Substitutions at the interface between a minibinder and an AraC/XylS-type protein

The starting design was an 89-residue helical minibinder, modelled with its first and fourth helices against an HTH araC/xylS-type domain-containing protein from Planctomycetota. All structures and binding effects described here were computed, and experiments might show otherwise.

Target sequence: MYDLPKIFMDSDNNHITDIVVARALEYIRSNVRKPIQVSEIAEFVSVSRRELERRFKKTLQSSIHQEIKIARVHLIKRMLLETPDSVSEIAVKLGFLENHIARYFRDVEGISPVEYRRKNLCAV

Starting binder sequence: EPPLGLSREQFAFLYRNKDYMPPKEREDAKREMEEMIRNIRNHPEFRRLSPREQAQLEEVHELLYRVLFGGGDSPFLRALARRIRRRRQ

Co-folded model of the target and the binder:
């Protein structure tokens, strides 16, 4: 919870990466095991949701909601390959409501979690 | 144009590729960032910052490093955390 130096706040493109986006991404990484609301991230980084989305679009050409989804799908991928958990067990552990994990995963990967596991068999 | 730290373009490139890099390329990028962070303190513009501003800038780069390469326990991150703490004291 530190004030940022003015060189970060006043200089968008010259020498310093957007720290608000970096803090938001680290928040996502650190909280990826549960559902994450955009509002809680905006509060954490002390900007409006609109401002957070503007910065995500500028830095990553993406929305914060899409980045949350990508991060959570990457975690699902690791669990599919590194644990014996069923897709249903993964859904429970990660807080998915009902059985929506398959569509959530398919939106990012283009295939189902079962198909992904089948094609990529656990190697480690 | 030597930047004071990691540019937005460099970060965006690394972030988009972090999960797809071959292990050697990822390790090379990691070491390059560690060297840049280590050398930031020698930059003339860094040396003009107050101790509080210096700590904040180094905290920014610690954060970026954790986002790109993971936040596990490492000698590099421990040394960086100690340096940041000293500047705040």
């Amino acid at each position: 919870m530190y004030d940022l130096p003015k060189i970060f706040m006043d200089s968008d493109n010259n020498h310093i990466t957007d720290i608000v986006v970096a803090r938001a991404l680290e928040y996502i990484r650190s909280n990826v095991r549960k559902p994450i609301q955009v509002s809680e991230i905006a509060e954490f980084v002390s900007v409006s949701r609109r401002e957070l989305e503007r910065r995500f679009k500028k830095t990553l050409q993406s929305s914060i909601h899409q980045e949350i989804k990508i991060a959570r799908v990457h975690l699902i991928k690791r669990m599919l390959l590194e644990t014996p958990d069923s897709v249903s067990e993964i859904a429970v552990k990660l807080g998915f409501l009902e059985n929506h994990i398959a569509r959530y995963f398919r939106d990012v990967e283009g295939i189902s979690p079962v198909e992904y596991r089948r094609k990529n068999l656990c190697a480690v | 144009e030597p930047p004071l730290g990691l540019s937005r373009e460099q970060f965006a490139f690394l972030y988009r590729n972090k999960d797809y890099m071959p292990p050697k390329e990822r390790e090379d990028a990691k070491r390059e960032m560690e060297e840049m962070i280590r050398n930031i303190r020698n930059h003339p513009e860094f040396r003009r910052l107050s101790p509080r501003e210096q700590a904040q800038l180094e905290e920014v780069h610690e954060l970026l490093y954790r986002v790109l390469f993971g936040g596990g326990d490492s000698p590099f991150l421990r040394a960086l955390a100690r340096r940041i703490r000293r500047r705040r004291q």

Along binder helix 4, L57, V60, L63, L64 and V67 formed a nonpolar ridge against target F8, T17 and the helix bearing I19, A22, R23, L25 and E26. From binder helix 1, F11 and Y15 met target L25, while R16 made a salt bridge with target E67. Each trial altered the template, meaning the best design up to that point. Below, residues belong to the binder unless assigned to the target.

In trial 1, Y20F/K24E improved the modelled interface and became the template. Loop residue Y20 had only grazed target H74, whereas phenylalanine lay against target K77, perhaps suiting the lysine's aliphatic stem. Position 24 had no stable partner before or after. The binder shifted, pairing the R8 backbone with that of target N14 and bringing F11 onto target I16, while Y15 left target L25 and L60. Neither substitution could be credited alone.

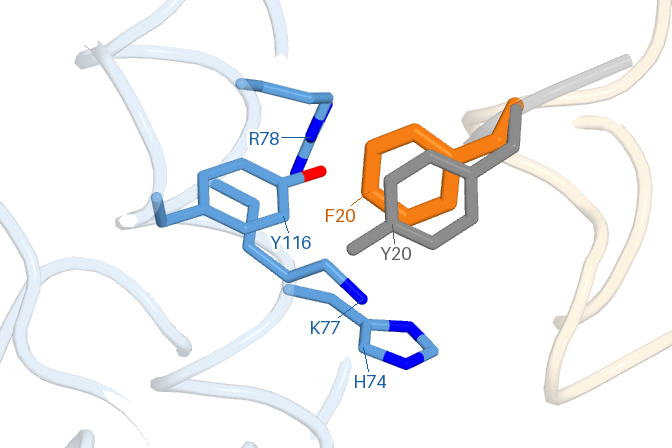
Y20F near target H74 and K77, with the old binder overlaid on the new pose, the old side chain gray, the new orange and target residues blue. Only one of the repeated predictions is pictured each time, with dashes for its possible hydrogen bonds; the text follows the consensus of the predictions, so the two can differ.

Trial 2, L4P/L63E, was predicted to destabilize the complex. Position 4 still only brushed target H15. Glutamate kept the leucine's contacts with target A22, R23 and E26, but set a negative charge beside that of E26, a plausible source of repulsion.

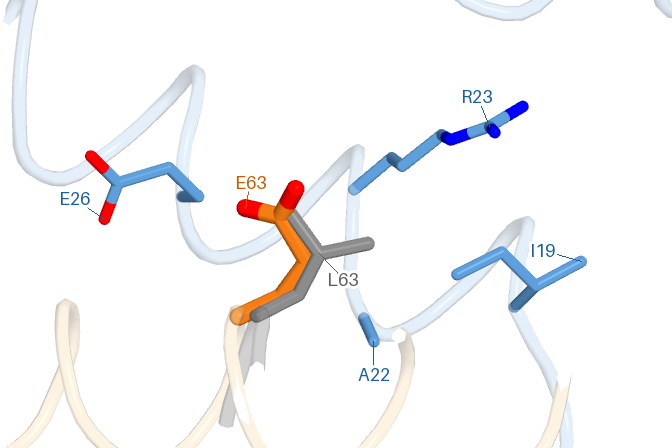
L63E beside target A22, R23 and E26.

With E1A/L63Y in trial 3, the modelled interface deteriorated sharply. Position 1 made no lasting contact either way. Tyrosine added target I19 to the leucine's partners, but the salt bridge from E59 to target R23 disappeared, suggesting that the ring crowded this patch.

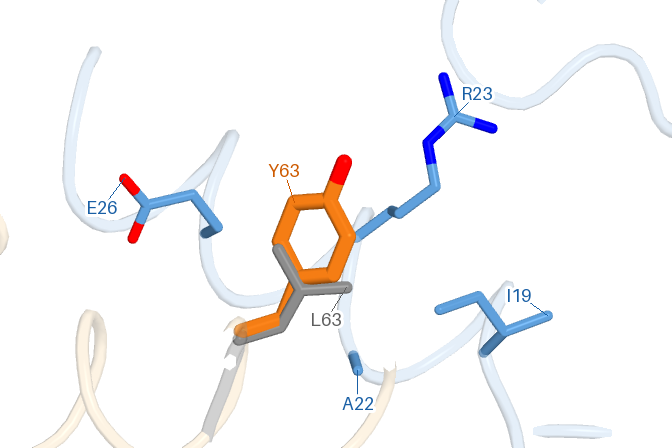
L63Y with target I19, A22, R23 and E26.

The F13M/R66Q variant of trial 4 was predicted to bind more weakly. Methionine lost the phenylalanine's contact with target Y2. Glutamine still touched target E26 but lacked the arginine's complementary charge. Either loss could have been responsible.

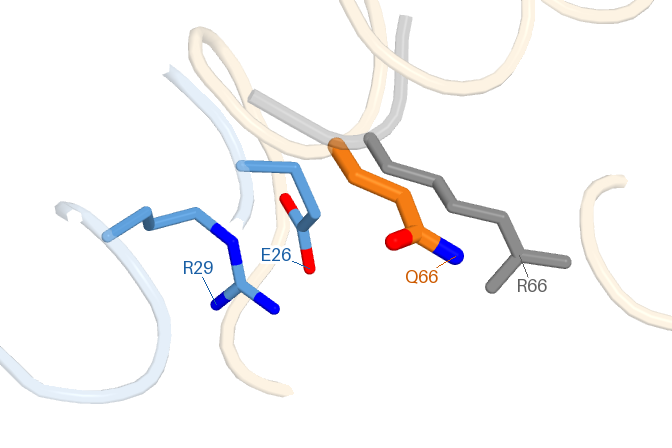
R66Q near target E26 and R29.

Trial 5 introduced L6I/E45R, which was predicted to stabilize the complex and was carried forward. Isoleucine preserved the main-chain hydrogen bond to target I16, and its branching may have favored an extended backbone. Position 45, previously without a partner, now lightly touched target D12, whose negative charge should suit arginine better than glutamate.

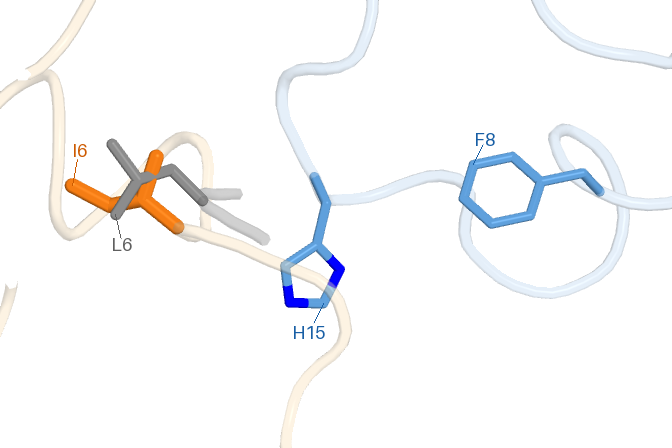
L6I near target F8 and H15.

In trial 6, L57M/E59L was predicted to bind far more weakly. Position 57 gave up its packing against target T17 for a glancing contact with target H15. Leucine at 59 still met target I19 but could not replace the salt bridge to target R23. The binder moved, also parting D19 from target R78.

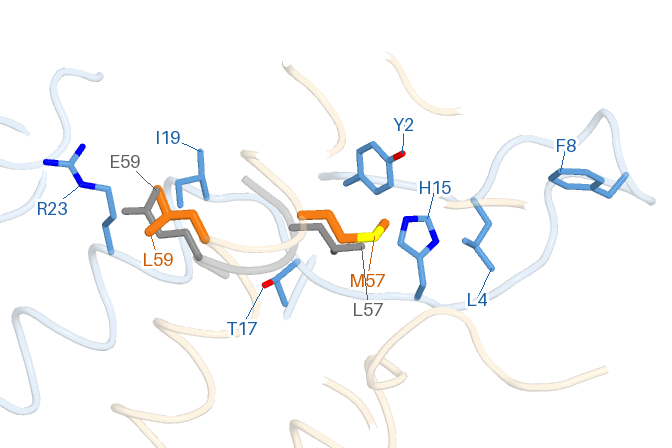
L57M/E59L among target H15, T17, I19 and R23.

Trial 7, L4P/F20Y, left predicted binding about the same, and the template stood. In a shifted pose, position 4 exchanged a faint contact with target D12 for packing against target M9. The restored tyrosine stayed on target K77 and added a hydrogen bond, suggesting that either aromatic ring could serve there.

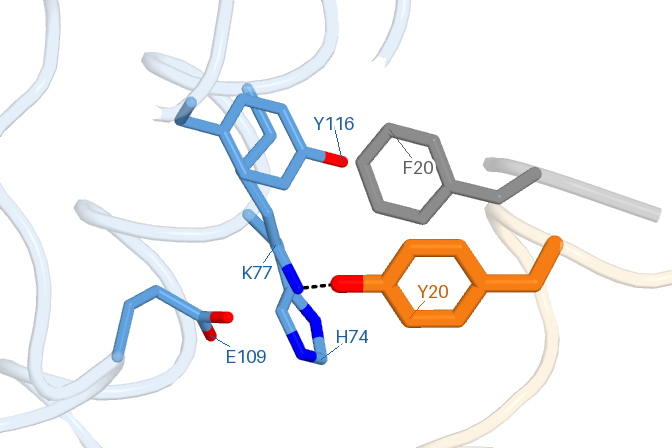
F20Y beside target H74, K77 and Y116.

For L63I/V67L in trial 8, predicted stability was essentially unchanged, and neither substitution was kept. Isoleucine retained target A22, R23 and E26. The longer residue at 67 held target L25 while trading target E26 for R29. Gains elsewhere, including a hydrogen bond from D19 to target H74, may have offset the loss of the R16 salt bridge.

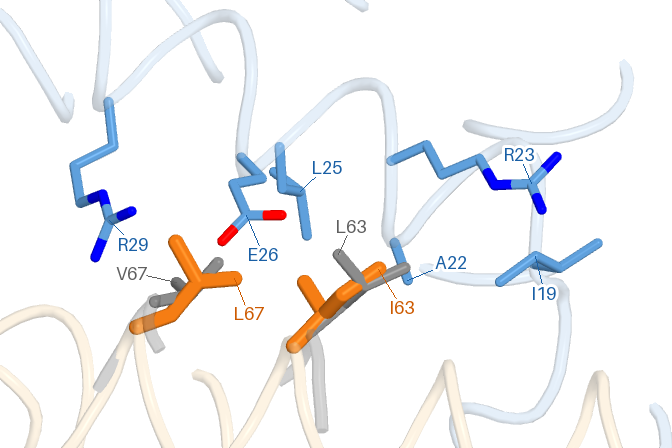
L63I/V67L along target A22, L25, E26 and R29.

Trial 9 combined R45E/L63I, with no appreciable effect on predicted binding and no change of template. Position 45 lost its light touch on target D12, and isoleucine kept target A22 and E26 but not R23. Unless the two effects cancelled, R45 contributed little by itself.

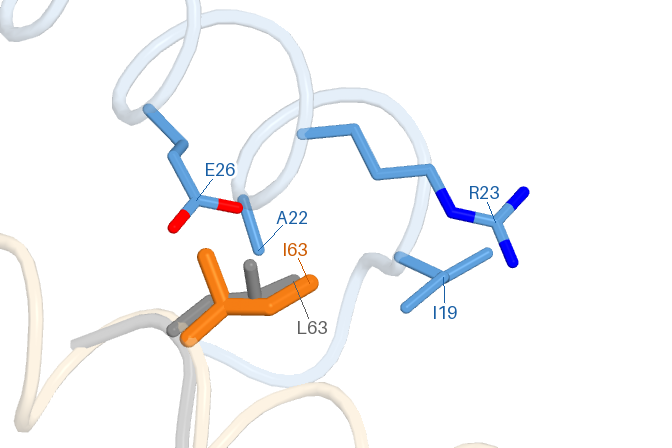
L63I near target A22, R23 and E26.

The modelled interface with G5Q/V60M, in trial 10, deteriorated. Glutamine lay against target I16 where glycine had made a backbone hydrogen bond to target H15. Methionine reached beyond the valine's partners, target T17 and I19, to F8. The pose changed, and the backbone bonds from I6 and R8 to target I16 and N14 were lost, which probably outweighed the new contacts.

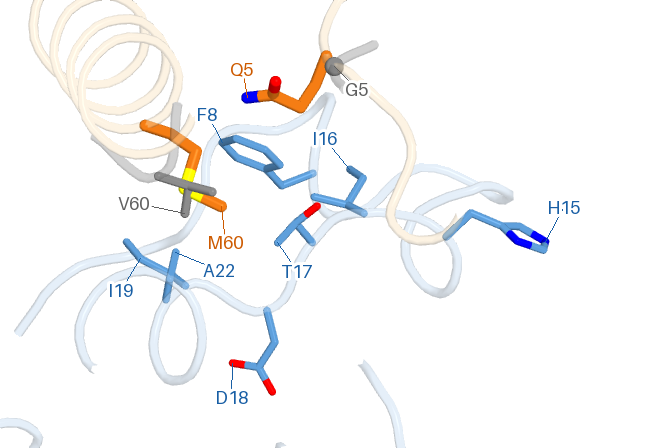
G5Q/V60M among target F8, H15, I16, T17 and I19.

Trial 11, R8Q/Q56F, was predicted to destabilize the complex greatly. The backbone bond at position 8 moved from target N14 to H15, and its packing from target Q61 to T59. Position 56 left target I19 for L4 and P5. The ring may have drawn the binder toward this nonpolar patch, for both I6 and F11 lost their hold on target I16.

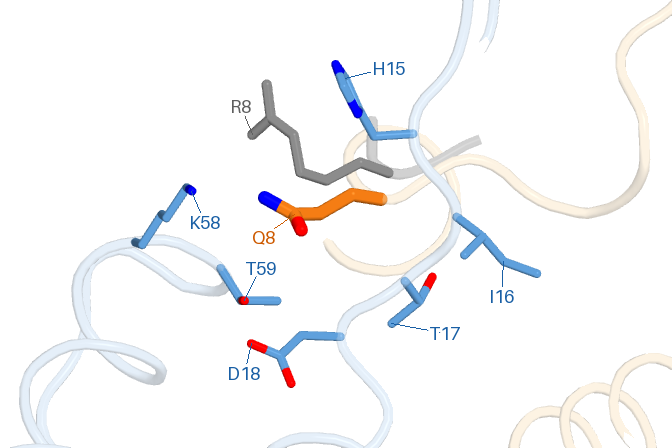
R8Q near target H15, K58 and T59, with the old binder overlaid on the new pose.

In trial 12, L63I/G71P was predicted to bind about as tightly as the template, which was retained. Isoleucine again held target A22 and E26 without R23. Position 71 turned a marginal contact with target R29 into a backbone hydrogen bond, but R16 lost its salt bridge to target E67, possibly cancelling any gain.

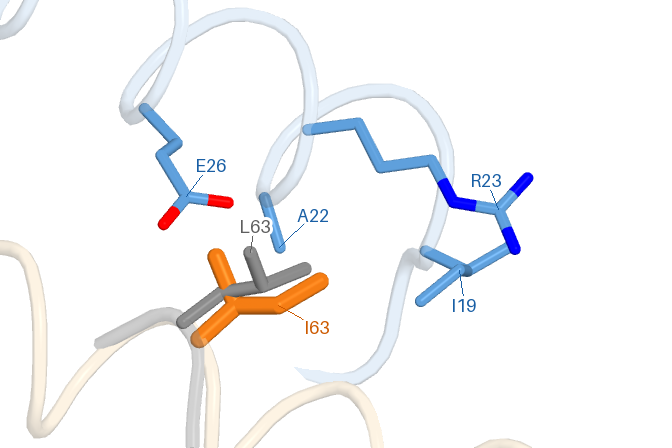
L63I with target I19, A22, R23 and E26.

F11L/R16L, in trial 13, made the modelled interface deteriorate severely, and the binder could no longer be placed reliably. F11 had nestled among target I16, L25 and L60, while R16 had paired with target E67 and leaned on target I70. Since the R16 salt bridge had been lost before at no net cost, the smaller side chain at 11 was a likely culprit, although it was not tested alone.

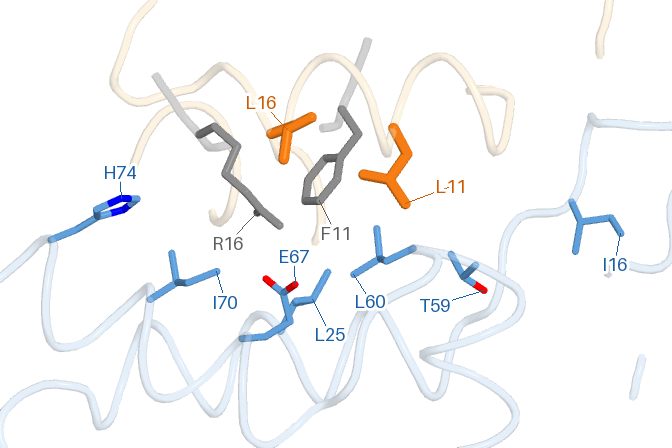
F11L/R16L near target I16, L25, L60, E67 and I70.

Trial 14 tested D19N/V60W, which was predicted to bind much more weakly. Asparagine replaced the salt bridge to target R78 with a hydrogen bond to target H74. Tryptophan kept target I19 but left T17 for L4 and F8. Its bulk may have caused the accompanying shift, which separated R8 from target N14 and F11 from target I16, as in the V60M variant.

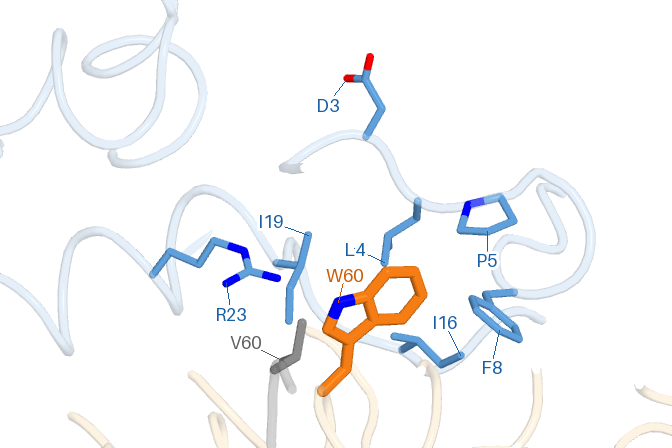
V60W among target L4, F8 and I19.

With E53I/R87L in trial 15, the design was predicted to bind more tightly and became the template. Neither position had a persistent target contact before or after, so their own contacts did not explain the result. Elsewhere, I6, S7 and R8 gained packing against target I16, H15 and L60, respectively.

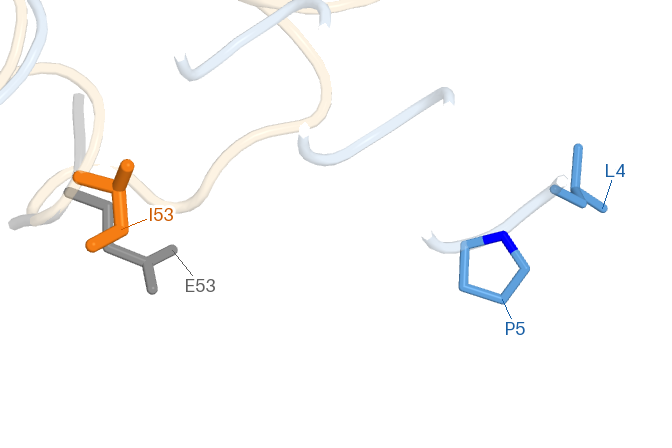
E53I with target L4 and P5.

In trial 16, L63F/V67L was predicted to destabilize the complex severely, leaving no dependable binding orientation. L63 and V67 had together covered target A22, R23, L25 and E26. Because V67L had been tolerated alongside L63I, the aromatic ring at 63 was the likelier cause, in keeping with the tyrosine variant.

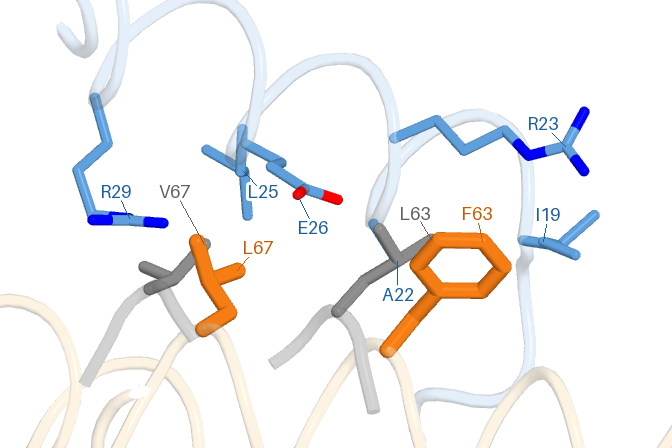
L63F/V67L along target A22, R23, L25 and E26.

The best design was therefore that of trial 15. It carried L6I/Y20F/K24E/E45R/E53I/R87L and was predicted to bind far more tightly than the starting design.

Final binder sequence: EPPLGISREQFAFLYRNKDFMPPEEREDAKREMEEMIRNIRNHPRFRRLSPRIQAQLEEVHELLYRVLFGGGDSPFLRALARRIRRLRQ

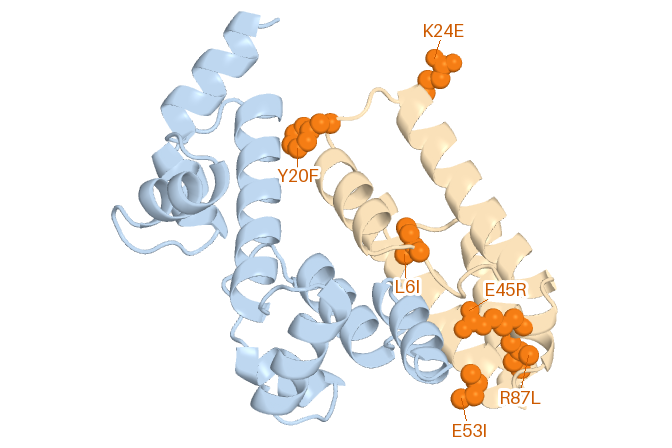
The final complex, with the target pale blue, the binder pale orange and side chains that differ from the start as orange spheres.

Overall, the predictions favored a binder that paired its backbone at positions 6 and 8 with target I16 and N14, and seated F11 against target I16 and L25. In the final model, R8 also hydrogen-bonded to the backbone of target N13, K58 and T59. Helix 4 was best served by aliphatic side chains: leucine at 57 against target T17, a compact valine at 60 by target I19, leucine or isoleucine at 63 over target A22, and valine or leucine at 67 on target L25. Around this core, the models favored complementary charges, with E59 facing target R23, R66 by target E26 and D19 by target R78, and accepted either phenylalanine or tyrosine at 20 against target K77.

Although paired substitutions limited attribution, the predictions argued against an acidic or aromatic residue at 63, added bulk at 56 or 60, a smaller residue at 11, and removal of the charge at 59. New contacts with target L4, P5 or F8 brought no predicted benefit when the binder gave up its grip around target N14 and I16.